The surface covered here belongs to a DUF1488 family protein from Burkholderiaceae. It is made of a helix rich in charged side chains, the loops and strand nearby, and a short helical turn close to the C-terminus. The binder is a nanobody, numbered sequentially along its chain and not by an antibody scheme. All structures and effects described are computed, and none comes from experiment.

Target sequence: MSYEQTPGTLPIEISHDVRFTLTIDGVEQRFVISREALEDHFGYEVGRIGAAVEAFGRGKVRIFEVAVRKPNIGETDSIVITTFDF

Starting nanobody: QVQLVESGGGLVQAGDSLTLSCAASGRTSSILRMGWFRQHPGKEREFVASIRWSDGSTYYADSVKGRFTISRDDVKNMVYLQMNSLKPEDTAVYYCAAKTRELDSSGYFLPAYWGQGTQVTVSS

Structure prediction before any mutation:
């Protein structure tokens, strides 16, 4: 299995969650990692501009490893990653 | 070792409210976060809500925001899910989950603990 951050995309903070896109075996998949996962595992600092994306960056390798193992639930554009996935 | 027991499921009509309960027992001192998941027929479990044990801060899936409320009683080691304005789409088996600070021999967190589930059925 091969994966990378989809070329031309950047992680984006949405309501303190972080949205990102991976290309997994040639297929694009959108993910959202919850702010609670970022707080619990990657040092998210509530209240500072850009803190969620910075926390994402600290955990990027681990977050991608977890993300690619998530089963596709088929309902939404994005797969949600929570603290329970780590 | 943490044991989780859910209760409060049942059959209700659309628009009704229902409260689920989860009792945690065993080695509860290591609990980092508790939460609720649900599993629709033929689908994977999906996240519903969580509450951080240390400070009670909450997080909700978009599909339940504004309708469901998670809360805790940290003396009794109870977690609750108040479900308001229920819809047929909320029909699922609801599972309580606990994430602890415990690590395996490789330094990874142990898998979350899960209850056996409680059925919620919302008729139209």
């Amino acid at each position: 299995m091969s994966y990378e951050q989809t070329p031309g995309t950047l992680p984006i903070e949405i309501s303190h969650d972080v949205r990102f896109t991976l290309t997994i075996d040639g297929v694009e998949q959108r993910f959202v990692i919850s702010r609670e996962a970022l707080e619990d595992h990657f040092g998210y600092e509530v209240g500072r501009i850009g803190a969620a994306v910075e926390a994402f960056g600290r955990g990027k390798v681990r977050i991608f490893e977890v993300a690619v193992r998530k089963p596709n639930i088929g309902e939404t554009d994005s797969i949600v990653i929570t603290t329970f996935d780590f | 070792q943490v044991q989780l027991v859910e209760s409060g499921g049942g059959l209700v009509q659309a628009g009704d409210s229902l409260t689920l309960s989860c009792a945690a027992s065993g080695r509860t001192s290591s609990i980092l976060r508790m939460g609720w998941f649900r599993q629709h027929p033929g689908k994977e479990r999906e996240f519903v809500a969580s509450i951080r044990w240390s400070d009670g801060s909450t997080y909700y899936a978009d599909s339940v925001k504004g309708r469901f409320t998670i809360s805790r009683d940290d003396v009794k080691n109870m977690v609750y899910l108040q479900m308001n304005s229920l819809k047929p789409e909320d029909t699922a088996v609801y599972y309580c989950a606990a994430k602890t600070r415990e690590l395996d021999s490789s330094g990874y967190f142990l898998p979350a603990y899960w209850g056996q589930g409680t059925q919620v059925t919302v008729s139209s």

At the outset, the nanobody's Phe37, Ser50, Ala97 and Lys99 surround the target's Phe84, while its Arg33 and Arg52 face acidic residues on the target's helix. Each mutant is compared with the parent, meaning the best design up to that point.

Our model estimates that serine in place of Thr58, in CDR2, leaves binding about the same. Threonine hydrogen-bonds through the backbone to the target's Arg35, whereas serine only grazes that residue. The contact seems to be a minor one, and the parent stays.

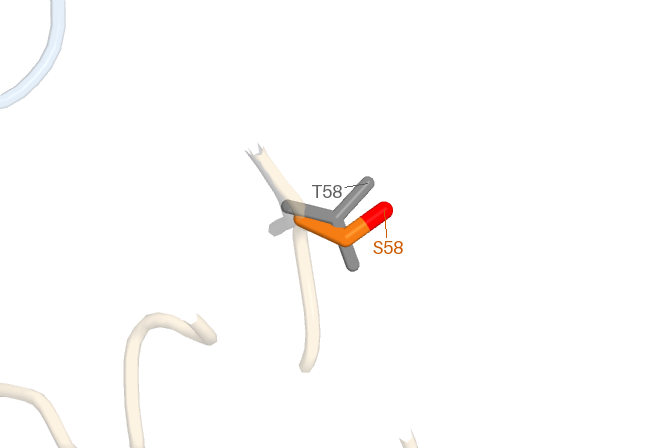
Serine in place of Thr58, with the old side chain gray and the new one orange; target residues, blue in the close-ups, are too distant to appear here. Throughout, dashed lines are the polar contacts of just the one model drawn; only those that persist from model to model count as bonds in the text.

With alanine in place of Lys99, in CDR3, the mutant is predicted to perform far worse than the parent. The lysine lies against the target's Phe84, and the mutant has no dependable bound structure. Lysine's long hydrocarbon stem probably covers the ring in a way that a methyl group cannot.

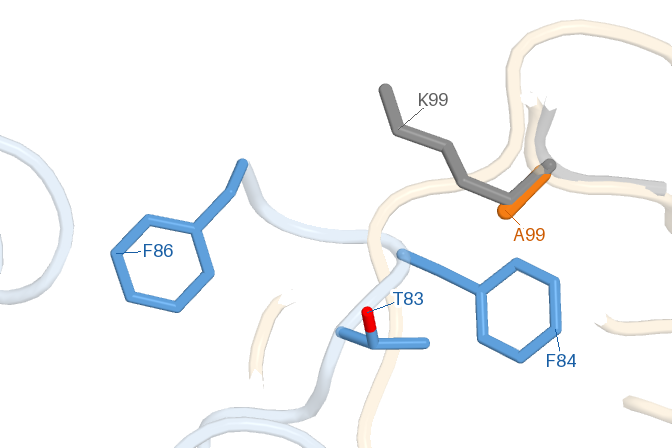
Alanine in place of Lys99, laid onto the parent's pose, with the target's Thr83, Phe84 and Phe86.

For methionine in place of Phe109, also in CDR3, the predicted strength of binding grows. Both side chains rest against the target's His41, so the contacts alone do not explain the gain. A flexible chain may fit the histidine more comfortably than a rigid ring. This mutant becomes the parent.

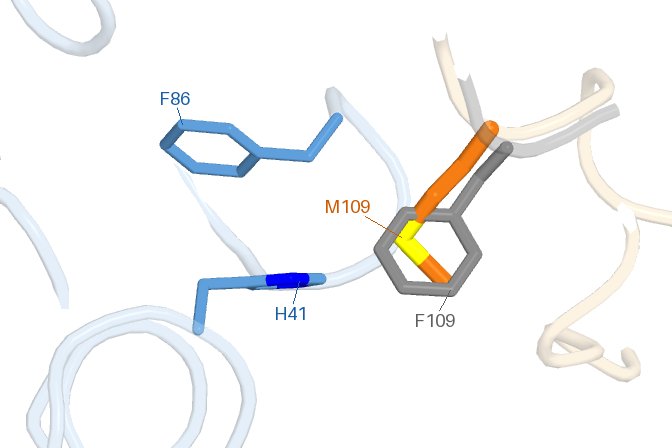
Methionine in place of Phe109, with the target's His41 and Phe86.

Tyrosine in place of Ser50, in CDR2, probably makes binding far looser. In the current parent, the serine hydrogen-bonds to the target's Glu36 and touches its Phe84. With tyrosine the model cannot place the nanobody reliably, which suggests that there is little room for a ring between these residues.

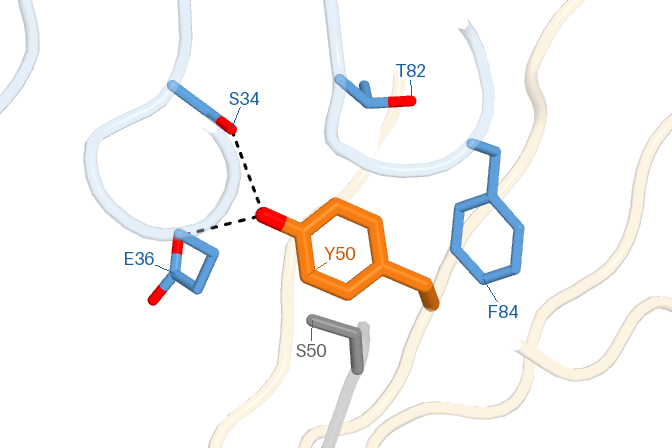
Tyrosine in place of Ser50, with the target's Ser34, Glu36, Thr82 and Phe84.

With arginine in place of Ser50, predicted affinity decreases sharply. A positive charge might seem a good partner for the target's Glu36, but no trustworthy complex emerges. Arginine is long and would sit near the nanobody's own Arg33, so crowding and repulsion are both plausible causes.

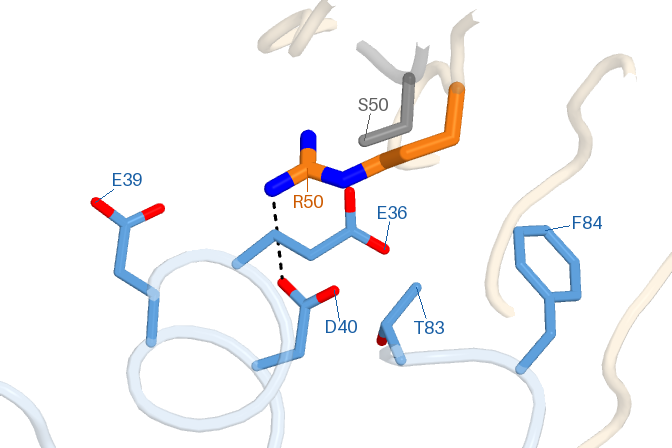
Arginine in place of Ser50, with the target's Glu36, Glu39, Asp40, Thr83 and Phe84.

The model estimates that tyrosine in place of Lys99 greatly diminishes binding. Aromatic rings often pair well, yet exchanging the lysine beside the target's Phe84 for one leaves the binding geometry unresolved. Since alanine also fares badly, the site appears to need a particular shape as well as sufficient length.

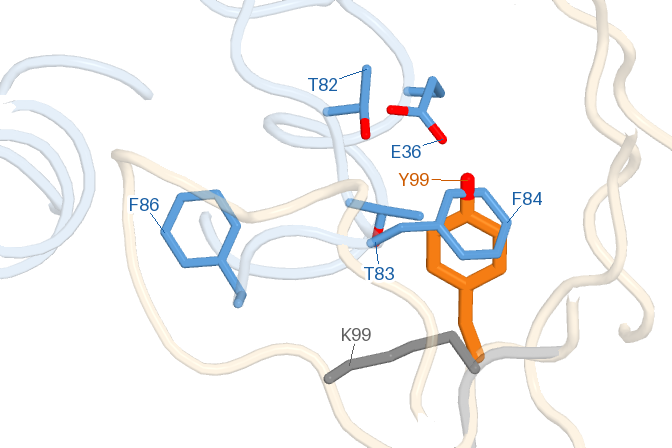
Tyrosine in place of Lys99, laid onto the parent's pose, with the target's Glu36, Thr82, Thr83, Phe84 and Phe86.

The mutant with proline in place of Leu32, in CDR1, is expected to do far worse than the parent. Leucine leans on the target's Asp40, and with proline no convincing arrangement is found. Proline shortens the side chain and restricts the backbone, which could disturb the nanobody's neighboring Arg33.

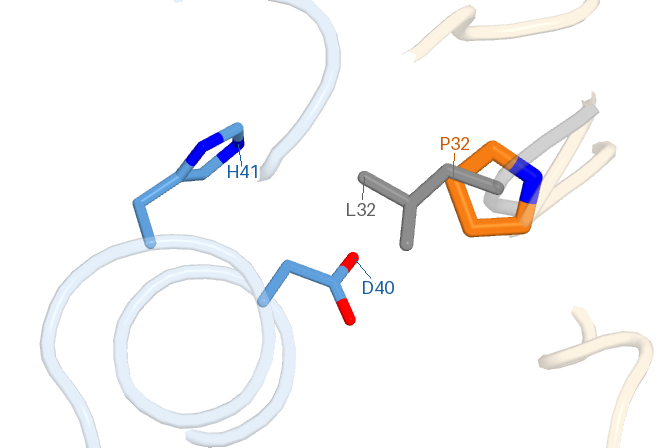
Proline in place of Leu32, with the target's Asp40 and His41.

For tyrosine in place of Ser50 together with asparagine in place of Tyr59, both in CDR2, computed binding strength shrinks greatly. Tyr50 does reach the target's Glu36 and Phe84, and hydrogen-bonds to the former. However, Tyr59 hydrogen-bonds to the target's Asp17 and lies along Ser34, Arg35 and Glu36, whereas asparagine only brushes Glu36.

Elsewhere, the nanobody's Arg33 loses its salt bridge to the target's Glu36, its Leu32 leaves the target's Asp40, and its Arg52 approaches the like-charged Arg35 of the target. Because Tyr50 does badly by itself, the cost of the swap at position 59 cannot be separated out.

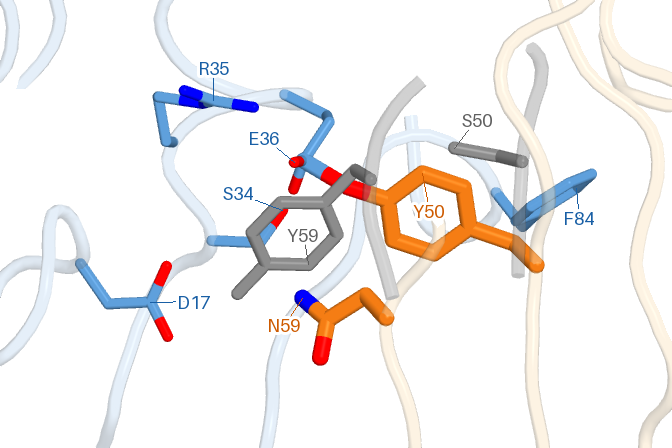
Tyrosine in place of Ser50 and asparagine in place of Tyr59, with the target's Asp17, Ser34, Arg35, Glu36 and Phe84.

Glycine in place of Leu32 probably gives looser binding than the parent. The contact with the target's Asp40 disappears, and glycine makes no lasting one of its own. The penalty is smaller than for proline, consistent with both swaps losing a useful side chain and proline also straining the loop.

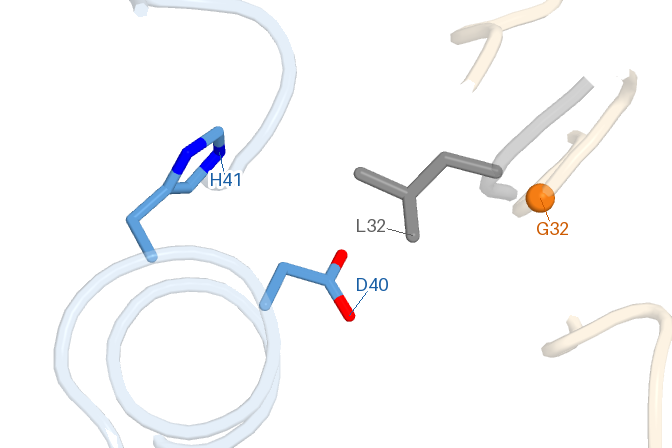
Glycine in place of Leu32, with the target's Asp40 and His41.

With glutamate in place of Thr58, predicted affinity is roughly maintained. The backbone hydrogen bond to the target's Arg35 survives, but the new carboxylate forms no salt bridge. As with serine, the side chain seems to contribute little, and the parent keeps threonine.

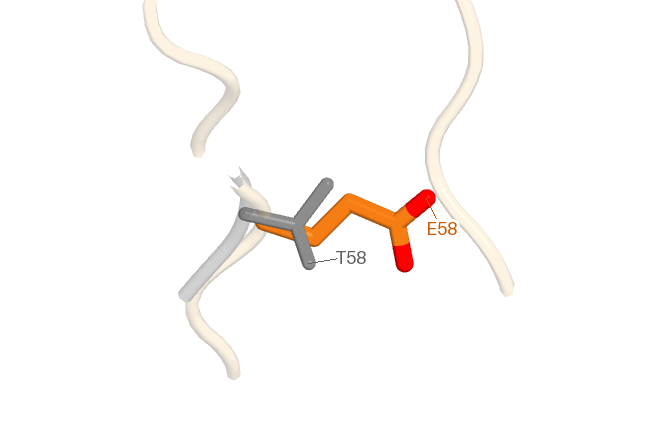
Glutamate in place of Thr58, with no target residue near enough to be drawn.

Our model estimates that arginine in place of Lys99 reduces binding severely. Arginine keeps the charge and the contact with the target's Phe84, and adds hydrogen bonds to the backbone of its Thr83 and Phe86. Meanwhile, the nanobody's Arg33 loses touch with Phe84. The broad guanidinium group may upset the close fit around the ring, at a cost that new hydrogen bonds do not repay.

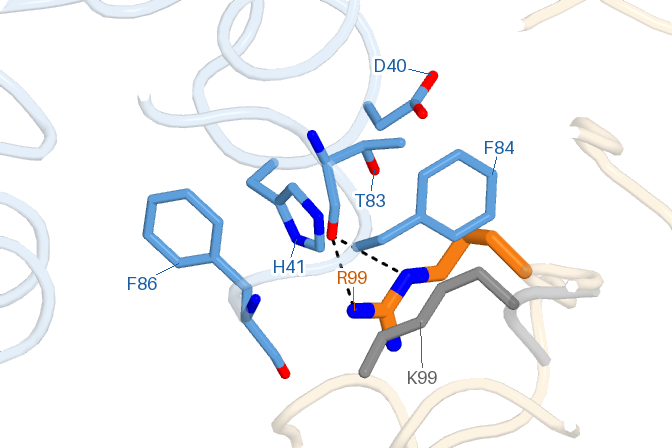
Arginine in place of Lys99, with the target's Asp40, His41, Thr83, Phe84 and Phe86.

With aspartate in place of Ser57 in CDR2 and lysine in place of Arg101 in CDR3, the mutant is predicted to outperform the parent. Serine has no steady partner, whereas aspartate forms a salt bridge with the target's Arg35, though it also comes near the target's acidic Glu39. Neither residue at position 101 holds a contact. The salt bridge is the likelier source of the gain, but the swaps are not tested separately. Both pass into the new parent.

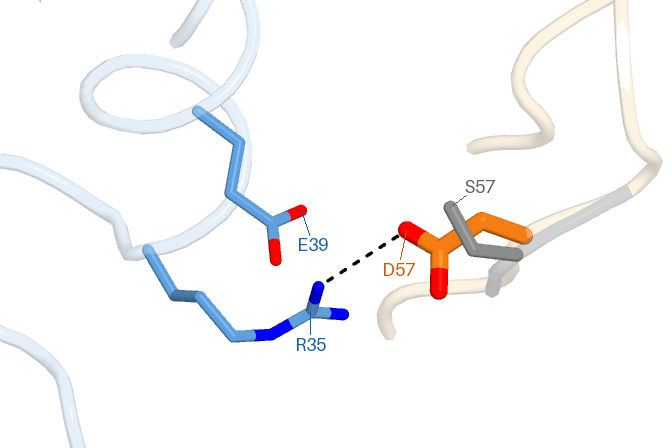
Aspartate in place of Ser57, with the target's Arg35 and Glu39.

For leucine in place of Arg33, in CDR1, the modelled strength of binding falls steeply. Arginine forms salt bridges with the target's Glu36 and Asp40 while lying against its Thr83 and Phe84, so it links the charged helix to the C-terminal turn. Leucine has neither the charge nor the reach, which may be why the model finds no stable placement.

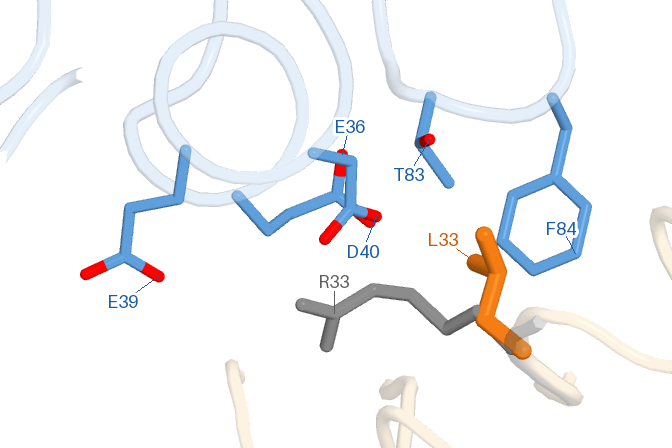
Leucine in place of Arg33, laid onto the parent's pose, with the target's Glu36, Glu39, Asp40, Thr83 and Phe84.

Isoleucine in place of Arg52 in CDR2, combined with arginine in place of Lys99, is probably far looser than the parent. Position 52 trades salt bridges with the target's Glu39 and Asp40 for simple contact with its Arg35 and Glu36. Arg99 stays by the target's Phe84 and hydrogen-bonds to its His41 and the backbone of its Thr83.

The whole nanobody shifts. Its Asp55 gains a salt bridge with the target's Arg35, but its Leu32 and Ser50 lose their contacts. Arg99 is already damaging alone, so the value of Arg52 remains an inference from its chemistry.

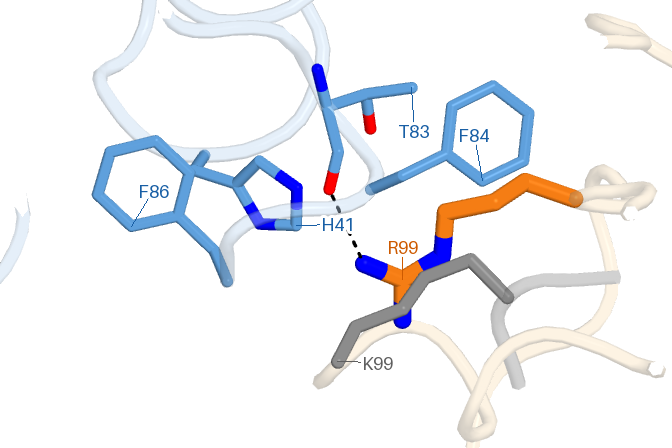
Arginine in place of Lys99, with the target's His41, Thr83, Phe84 and Phe86.

With asparagine in place of Ser50, predicted affinity increases. Serine's hydrogen bond to the target's Glu36 is lost, but asparagine nestles against both Glu36 and Phe84. The nanobody's Tyr59 also settles against the target's Asp17, although its Arg33 moves near the target's positive Arg35. A modest enlargement apparently fills a space that tyrosine and arginine overfill. This mutant becomes the parent.

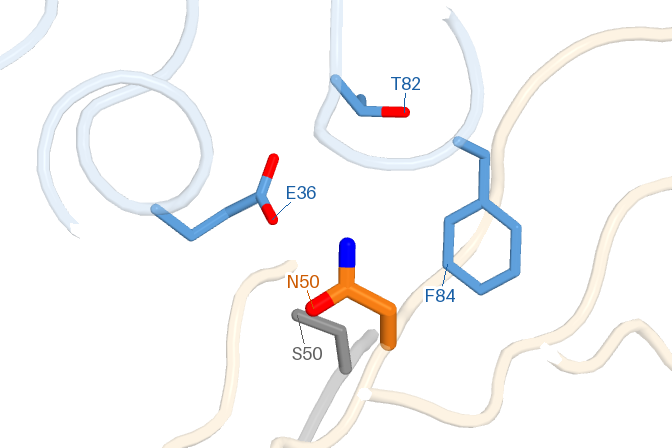
Asparagine in place of Ser50, with the target's Glu36, Thr82 and Phe84.

The model estimates that tyrosine in place of Asp57 greatly weakens binding. Tyrosine touches and hydrogen-bonds to the target's Arg35, but gives up the salt bridge. The nanobody's Arg33 also gains a salt bridge with the target's Glu39 while leaving its Thr83 and Phe84. The loss may reflect both the missing charge and this rearrangement, and aspartate is retained.

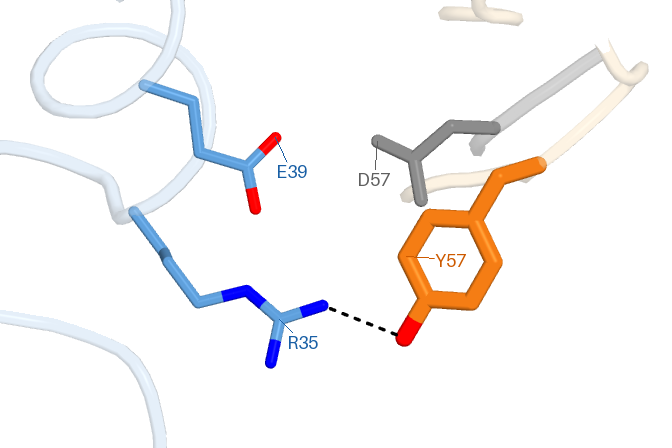
Tyrosine in place of Asp57, with the target's Arg35 and Glu39.

The best design overall therefore carries Asn50, Asp57, Lys101 and Met109. It is predicted to bind far better than the starting nanobody, and its interface is modelled with confidence.

Final nanobody: QVQLVESGGGLVQAGDSLTLSCAASGRTSSILRMGWFRQHPGKEREFVANIRWSDGDTYYADSVKGRFTISRDDVKNMVYLQMNSLKPEDTAVYYCAAKTKELDSSGYMLPAYWGQGTQVTVSS

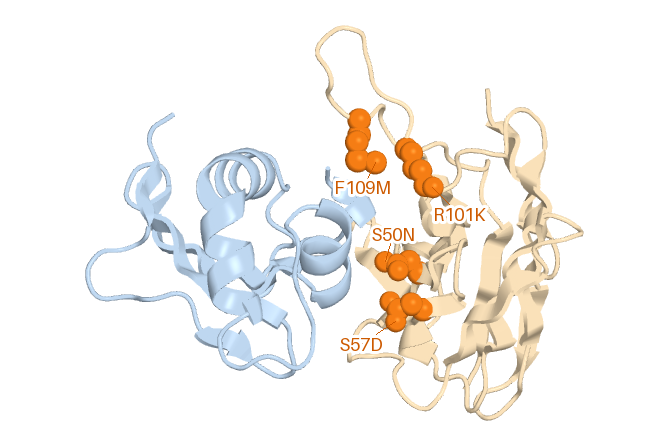
The final complex, with the target pale blue, the nanobody pale orange and the side chains that differ from the start shown as orange spheres.

For this target, the predictions favor a close fit around its Phe84, supplied by the nanobody's Phe37, Ala97, a small polar asparagine at position 50 and specifically lysine at position 99. Along the target's helix they favor matched charges: the nanobody's Arg33 against Glu36 and Asp40, its Asp57 against Arg35 and, less certainly, its Arg52 against Glu39 and Asp40. At the edges, the nanobody does well with leucine at position 32 beside the target's Asp40 and methionine at 109 beside the target's His41. Its Tyr59 makes broad contact, though it is never tested alone, and position 58 tolerates both swaps tried.

The predictions weigh against large side chains at nanobody position 50, against shorter, aromatic or guanidinium replacements for Lys99, against proline or glycine at 32, and against removing the charge at 33 or 57. They also warn that new polar contacts may not help when they come with Arg33 moving away from the target's Phe84.